Fitting a nanobody to an acidic edge of a PemK/MazF toxin

The site on this target, a type II toxin-antitoxin system PemK/MazF family toxin, poses a problem of mixed chemistry. Its strands and a neighbouring helix display acidic side chains close to hydrophobic ones, with an arginine among them. A binder has to cover the greasy groups while leaving the charged ones with either a partner or access to water. No binding was measured here, and every structure and effect described is a computed prediction.

The target sequence is MIRGAVYRVDLGDPRGHEQGGRRYGVVLSPTNMPWSVATIVPTSTSAQRAIFRPVLEIAGQETVLLVDQLRAIDTDYVVGEPVDFLLRDDLDALERTVQSYLGII

The starting binder, a 126-residue nanobody, is QVQLVESGGGLVQAGGSLRLSCAASGNISSIRMMGWYRQTPGSQRELVATIEREDFDDAGNTNYVDSVKGRFTISGDNAKNTVYLQMSSLKPEDTAVYYCNLKQRIYDTTSYDRYWGQGTQVTVSS

A model of the two together, with the target as the first chain:
Amino acid sequence: MIRGAVYRVDLGDPRGHEQGGRRYGVVLSPTNMPWSVATIVPTSTSAQRAIFRPVLEIAGQETVLLVDQLRAIDTDYVVGEPVDFLLRDDLDALERTVQSYLGII
Amino acid sequence: QVQLVESGGGLVQAGGSLRLSCAASGNISSIRMMGWYRQTPGSQRELVATIEREDFDDAGNTNYVDSVKGRFTISGDNAKNTVYLQMSSLKPEDTAVYYCNLKQRIYDTTSYDRYWGQGTQVTVSS
């Protein structure tokens, strides 16, 4: 798994208001971790916008990044190879949004 | 208007090497990223490698899919607005049409103009 890469992910059945199903996810965990779990930001083309939800073009579509639903997933639920890579500036902006959302300085 | 001209494809034996080039011209002052994709008949284009404009002249932020990592190297030349794909240890499964891709950023930070070349055939015989 590559930090800043966009993968297809299968989140399964949603629990309550959590995002579920097949979508893209942006990997924020370190590149090439020897772990079977990755940390991702799920994406949605239809989710409500908010100040903690950056909007970026991913795989040719305007997409909302659900920082408020940052989660770990088992790498078995990551499907195939990357479909996109975030520009460095966009990844930096996403990282700053995550820091702000989590209250880390 | 943006034009992408790919070259360097051809027929090569398994284990061999090829170098692809993609020269960009036209209204290209806003390039952010260039990359290579490949496609076999009946499949979607798949990402191979990307390089950001800032890293054309050095080995900075390059990205590869796992199937080519360690065998393929993407690089650029800012003076020529050209990217290269050095392919080594070629396998029959690398046989595909290789397309150059260019992203430019328009006014806002959420949208890109995307451009494609015509493609260059790479055929790896066993």

Residues are numbered sequentially along each chain, with no antibody numbering scheme. In the starting model, the binder's CDR3 faces the target's acids: K103 pairs with D84, R105 with D90, and R114 with E57 and D84. The binder's R32, M33, E52 and Y112 gather around the target's L87, while E54 and D55 in CDR2 pair with the target's R88. The framework contributes too, with L47 and N63 against the target's F85 and V65, D66 and S67 at its E81. Each candidate is made from the best design so far, the parent, and compared with it.

The first candidate combines E54H, Y112F and R114W, and as far as binding the target goes, the set is predicted to be severely detrimental. In the parent, the binder's E54 pairs with the target's R88, though it also lies near the like charge of D89. Y112 rests on the target's E57 and L87 and hydrogen bonds to D90, while R114 bridges E57 and D84. The mutations remove the charges at 54 and 114 and the hydroxyl at 112. The model cannot place this candidate reliably, so there are no new contacts to inspect, and the blame cannot be divided.

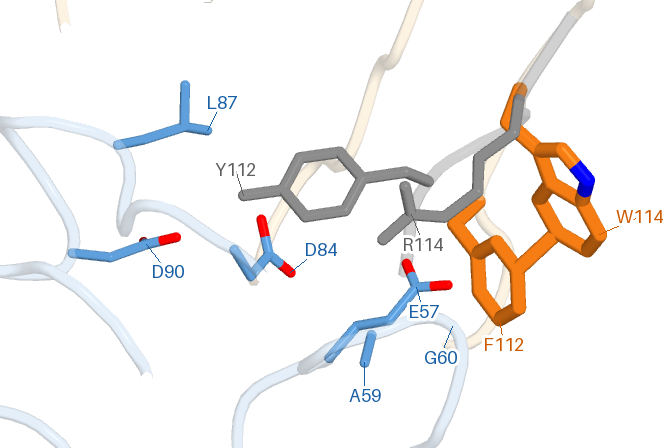
R114W and Y112F, with the candidate laid onto the parent's pose near target E57, D84, L87 and D90; old side chains are gray, new ones orange and target residues blue. Only one of the repeated predictions is pictured each time, with dashes for its possible hydrogen bonds; the text follows the consensus of the predictions, so the two can differ.

When you put E52P, R105L and S111K into the binder, predicted affinity for the target falls sharply. The binder's E52, in CDR2, lies against the target's L87 and R88 and hydrogen bonds to the R88 backbone, a bond that a proline side chain cannot make. Leucine at 105 likewise cannot keep the salt bridge to the target's D90. S111 only grazes the target's E57, and although a lysine there looks complementary, no trustworthy pose emerges to show whether it reaches.

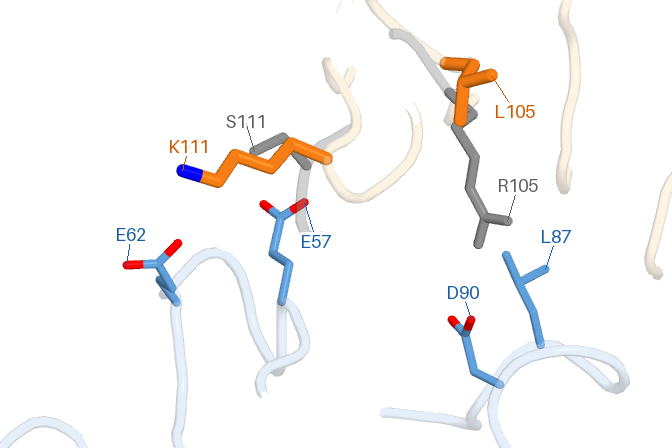
S111K and R105L, with the candidate laid onto the parent's pose, beside target E57, E62, L87 and D90.

If the binder undergoes M33F, R105Y and T110E, its complex with the target is expected to form far less readily. M33F replaces a flexible CDR1 side chain on the target's L87 with a rigid ring, and R105Y removes the charge facing D90. T110E puts an acid where the binder brushes the target's V55, L56, E57 and E62, which could invite repulsion. Each is a plausible cause, but without a dependable pose none can be singled out. The starting design remains the parent.

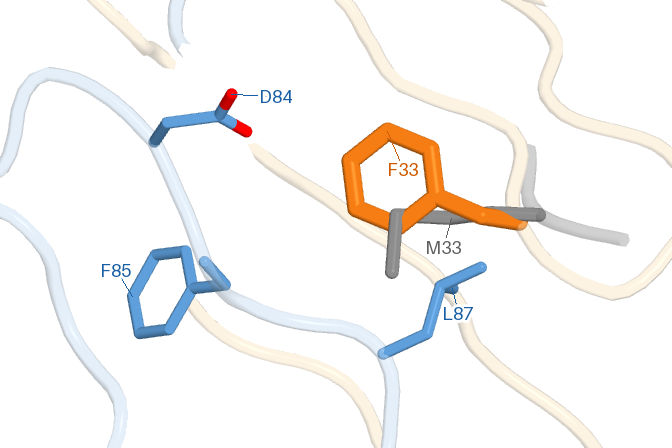
M33F beside target D84, F85 and L87.

The single mutation K103R is predicted to be beneficial for binding the target. This CDR3 position forms a salt bridge with the target's D84 both before and after, so the pairing alone does not explain the gain. Arginine reaches a little farther than lysine, and its flat guanidinium group can meet a carboxylate edge to edge. My inference is that it makes the same interaction with better geometry. K103R is carried forward into the new parent.

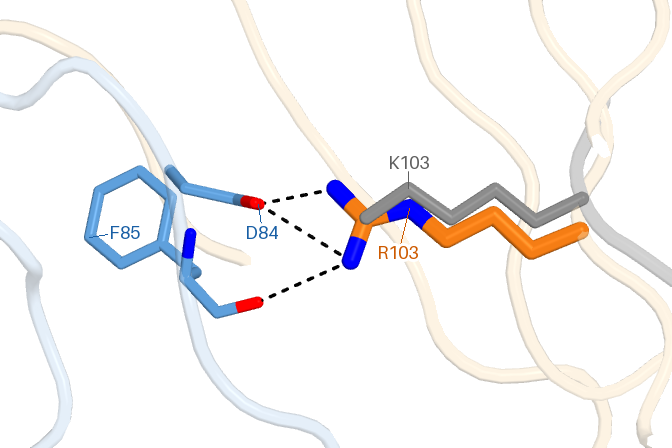
K103R beside target D84 and F85.

Put R103N and Y112W into that parent, and computed affinity falls steeply. Asparagine is short and neutral, so it cannot reproduce the salt bridge from binder position 103 to the target's D84. Tryptophan asks for more room where Y112 sits against the target's E57 and L87, and it lacks the hydroxyl suited to D90. The model finds no convincing arrangement, leaving open whether lost charge, added bulk or both are responsible.

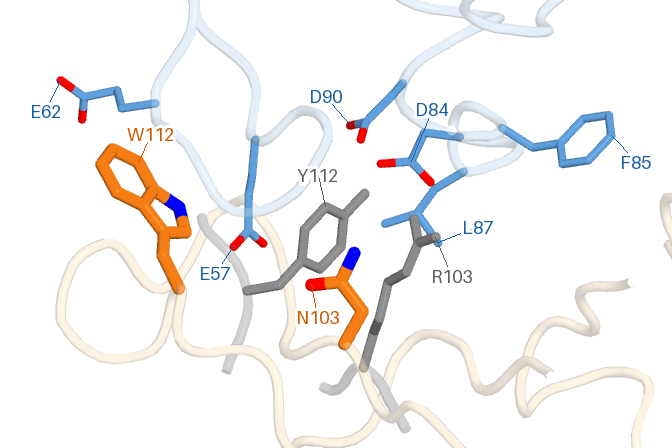
Y112W and R103N near target E57, D84, L87 and D90.

With R32K and R114W, the complex is predicted to form more readily. In CDR1, K32 keeps the contact with the target's L87 but loses the salt bridge that R32 made to D89. In CDR3, W114 gives up the arginine's salt bridges to the target's E57 and D84, hydrogen bonds to E57 instead, and still lies against G60. An indole offers both an NH for a carboxylate and a flat face for the exposed backbone of a glycine, and R103 may now be enough to satisfy D84. The credit cannot be split between the mutations, but R114W, also present in the first candidate, is evidently acceptable in this company. Both are carried forward.

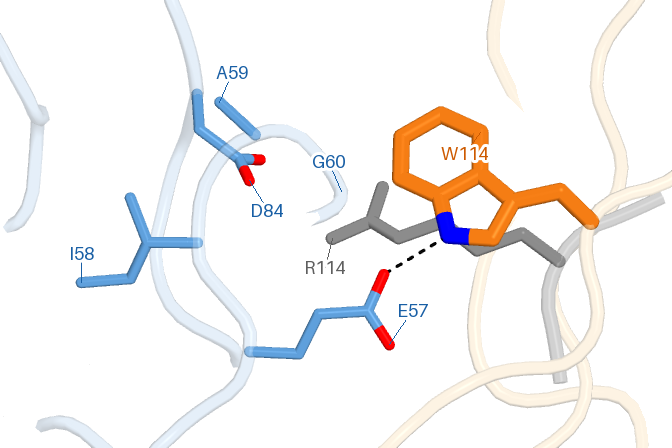
R114W beside target E57, G60 and D84.

As far as predicted binding goes, the combination of R105W, S111N and W114Y is strongly detrimental. The binder again loses its positive charge opposite the target's D90. Tyrosine at 114 has a smaller ring to lay on the target's G60 and puts its hydrogen bond donor in a different place, while S111N alters a residue that hardly reaches E57. No reliable pose results. Leucine, tyrosine and tryptophan at 105 have now all accompanied large losses, which suggests that the arginine matters, although it has never changed alone.

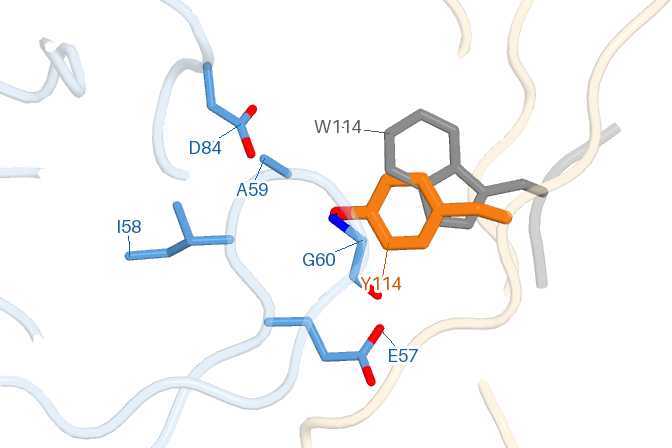
W114Y beside target E57, G60 and D84.

When E54L, S111D and Y112T go into the binder, modelled affinity drops a long way. E54L removes the acid that pairs with the target's R88, and S111D places a new one next to the target's E57. Threonine at 112 could in principle keep the backbone hydrogen bond to E57, but it is too small to replace the ring lying across E57 and L87. These remain chemical inferences, since the candidate has no well-defined position on the target.

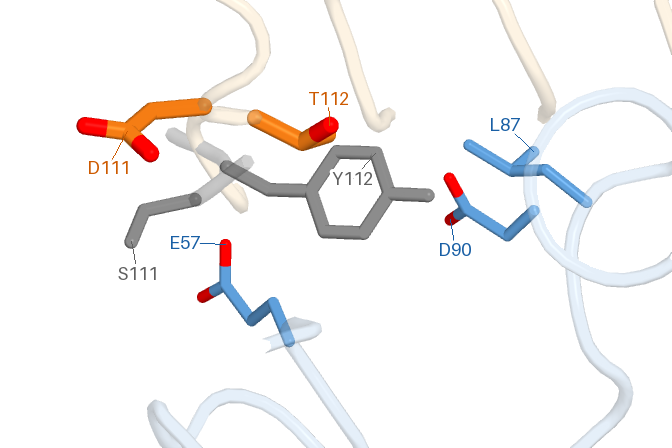
Y112T and S111D near target E57, L87 and D90.

If the binder takes on S30N, R53K and S111L, its complex with the target is expected to form more readily. Positions 30 in CDR1 and 53 in CDR2 make no persistent contact before or after. The visible change is in CDR3, where the serine merely skimmed the target's E57 and the leucine packs against both E57 and E62. Glutamates have hydrocarbon stems, and a leucine can lie on these while leaving the charged tips in water. That makes S111L the likeliest contributor, though it is not isolated here. All three mutations pass into the new parent.

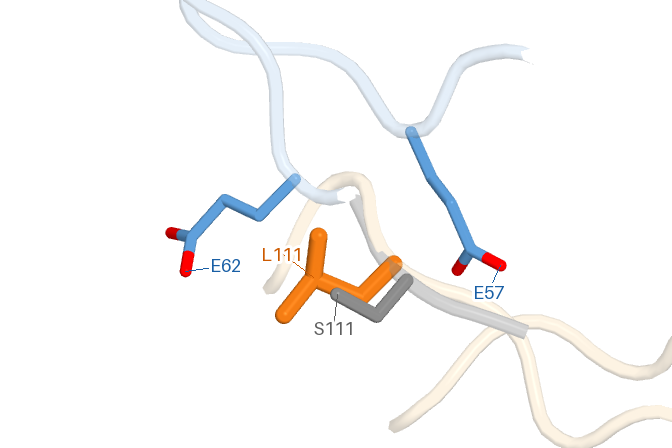
S111L beside target E57 and E62.

For binding the target, D58N, Y107P and D108G together are predicted to be neutral. The binder's position 58, in CDR2, and 107 and 108, in CDR3, have no lasting contact with the target in either design. Removing acids might be expected to help against an acidic surface, but these are apparently too peripheral to matter. The parent is retained.

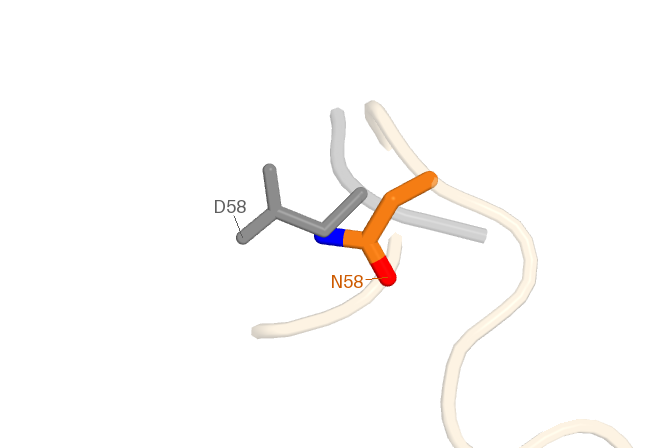
D58N, with no target residue close enough to be drawn.

When you put L111H into the binder, predicted affinity holds. Histidine gives up the leucine's packing on the target's E57, stays against E62 and adds a hydrogen bond to it. Next door, the binder's T110 trades its hydrogen bond to the backbone of the target's V55 for packing on that residue. The gains and losses seem to cancel, and leucine stays.

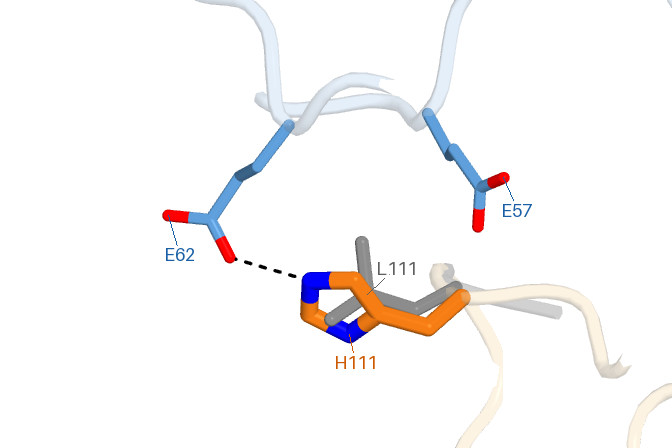
L111H beside target E57 and E62.

If the binder undergoes L111W, the complex is predicted to form less readily. Tryptophan packs on the target's E57 and E62 just as leucine does, so the contacts do not account for the decline. Since leucine and histidine fare about equally, the larger ring may simply be harder to accommodate. The parent keeps L111.

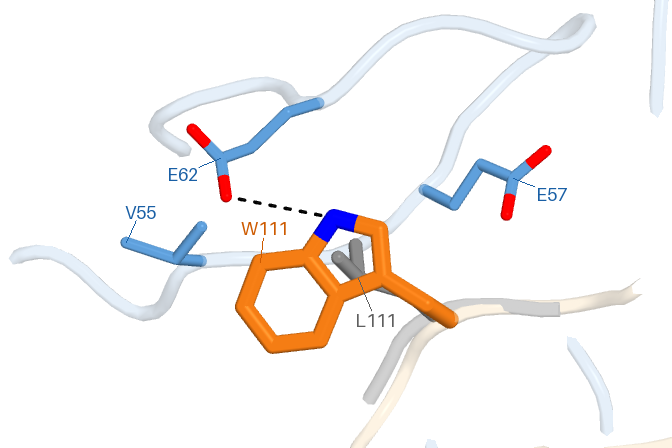
L111W beside target V55, E57 and E62.

As far as binding goes, L111K, Y112H and W114K are predicted to be highly detrimental together. Here the new contacts are visible: the binder's K111 forms a salt bridge with the target's E62, K114 forms another with E57, and H112 keeps the backbone hydrogen bond to E57. What disappears is the packing that these positions made on the target's E57, E62, G60 and L87. Exposed ion pairs compete with water and often yield little, so I infer that they fail to repay the lost surface contact.

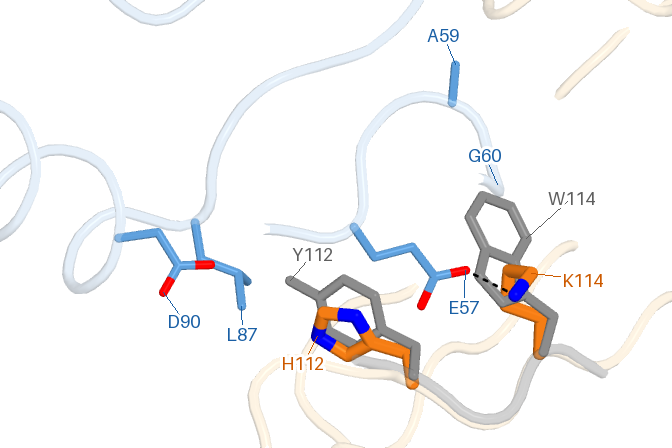
W114K and Y112H near target E57, G60, L87 and D90.

Put D58N and Q104K into the binder, and computed affinity stays about level. Neither position engages the target consistently, before or after, even though 104 sits between the binder's salt-bridging R103 and R105. Making the binder more positive seems to achieve little when the charge has no partner, and neither mutation is kept.

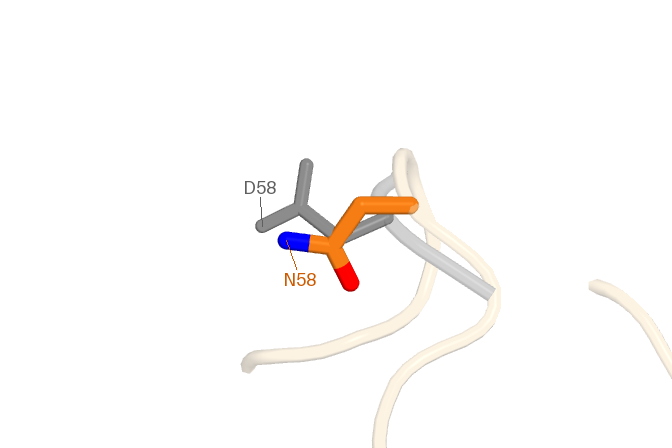
D58N, with no target residue near enough to appear.

With D108G alone, the complex is expected to form about as readily as the parent's. This CDR3 position stays clear of the target as either residue. Elsewhere the framework's N61 gains packing and a hydrogen bond with the target's R88, but that brings no evident benefit, and the parent stands.

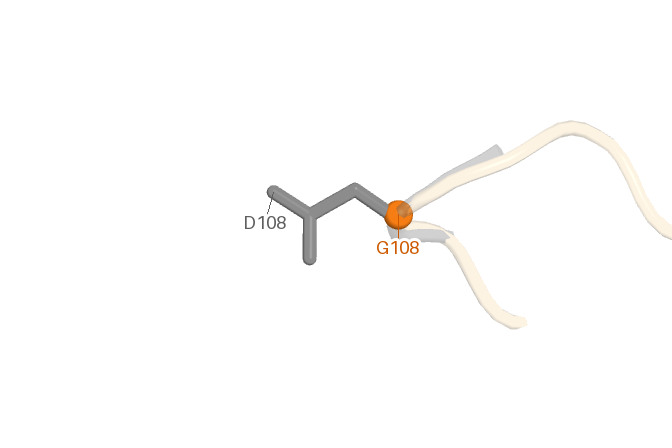
D108G, with no target residue within drawing distance.

Y107P on its own is predicted to be neutral for binding. Neither residue makes steady contact with the target, and CDR3 appears to tolerate proline's backbone restriction here. The binder's D66 no longer sits close to the like charge of the target's E81, again without a clear gain. The mutation is not carried forward.

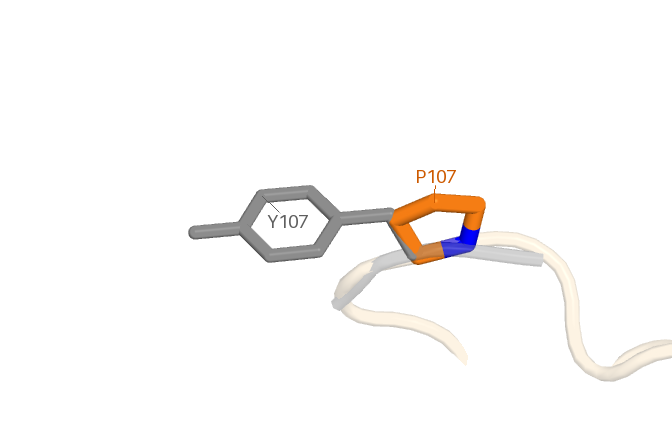
Y107P, with no target residue close enough to be shown.

When you put R103F and W114K into the binder, predicted affinity falls a great deal, and the binder settles into a different pose. F103 lies on the target's D84 and F85 but cannot form the salt bridge. K114 takes over the pairing with D84 and touches L87, leaving the tryptophan's site at E57 and G60. The shift may reflect D84 finding another positive partner, though either mutation could drive it.

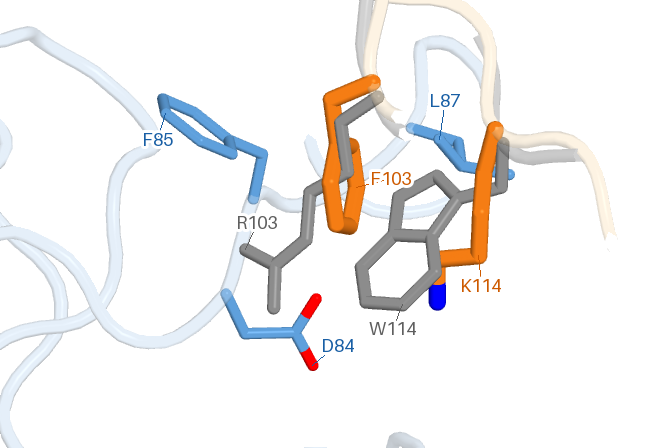
W114K and R103F near target D84, F85 and L87, with the parent laid onto the new pose.

The best design overall is therefore the parent carrying S30N, R32K, R53K, K103R, S111L and R114W. Its predicted binding is far better than that of the start, although the modelled interface is only moderately confident.

Its sequence is QVQLVESGGGLVQAGGSLRLSCAASGNISNIKMMGWYRQTPGSQRELVATIEKEDFDDAGNTNYVDSVKGRFTISGDNAKNTVYLQMSSLKPEDTAVYYCNLRQRIYDTTLYDWYWGQGTQVTVSS

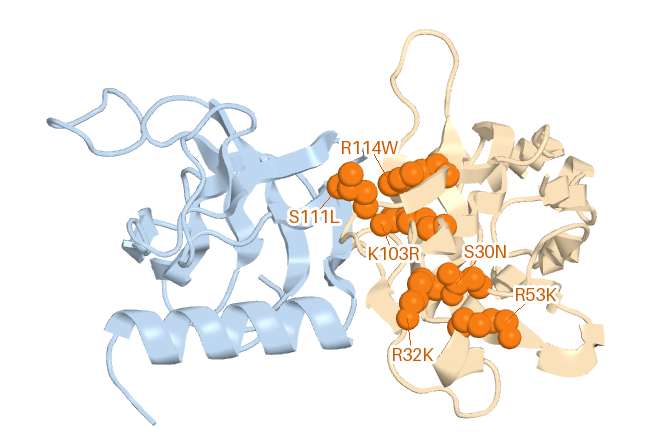
The whole final complex, with the target pale blue, the binder pale orange and the side chains that differ from the start as orange spheres.

The predictions favor a binder that pairs some of this target's acids and packs against others. Arginine at binder position 103 suits the target's D84, the one gain traced to a single mutation, and R105 is worth keeping opposite D90. Around the target's E57, E62 and G60, they favor a medium-sized side chain at 111, leucine or equally histidine, with tyrosine at 112 and tryptophan at 114. The target's L87 stays covered by K32, M33, E52 and Y112, and its R88 is met by E52 and D55. The binder's T110 hydrogen bonds to the backbone of the target's V55, and the framework retains its contacts with F85 and E81.

The models disfavor tryptophan at 111 and, on the evidence of combined mutations, loss of the positive charge at 103 or 105, replacement of Y112, and exchange of the CDR3 packing residues for lysines. The changes tried at 58, 104, 107 and 108, away from the contact surface, are predicted to make little difference.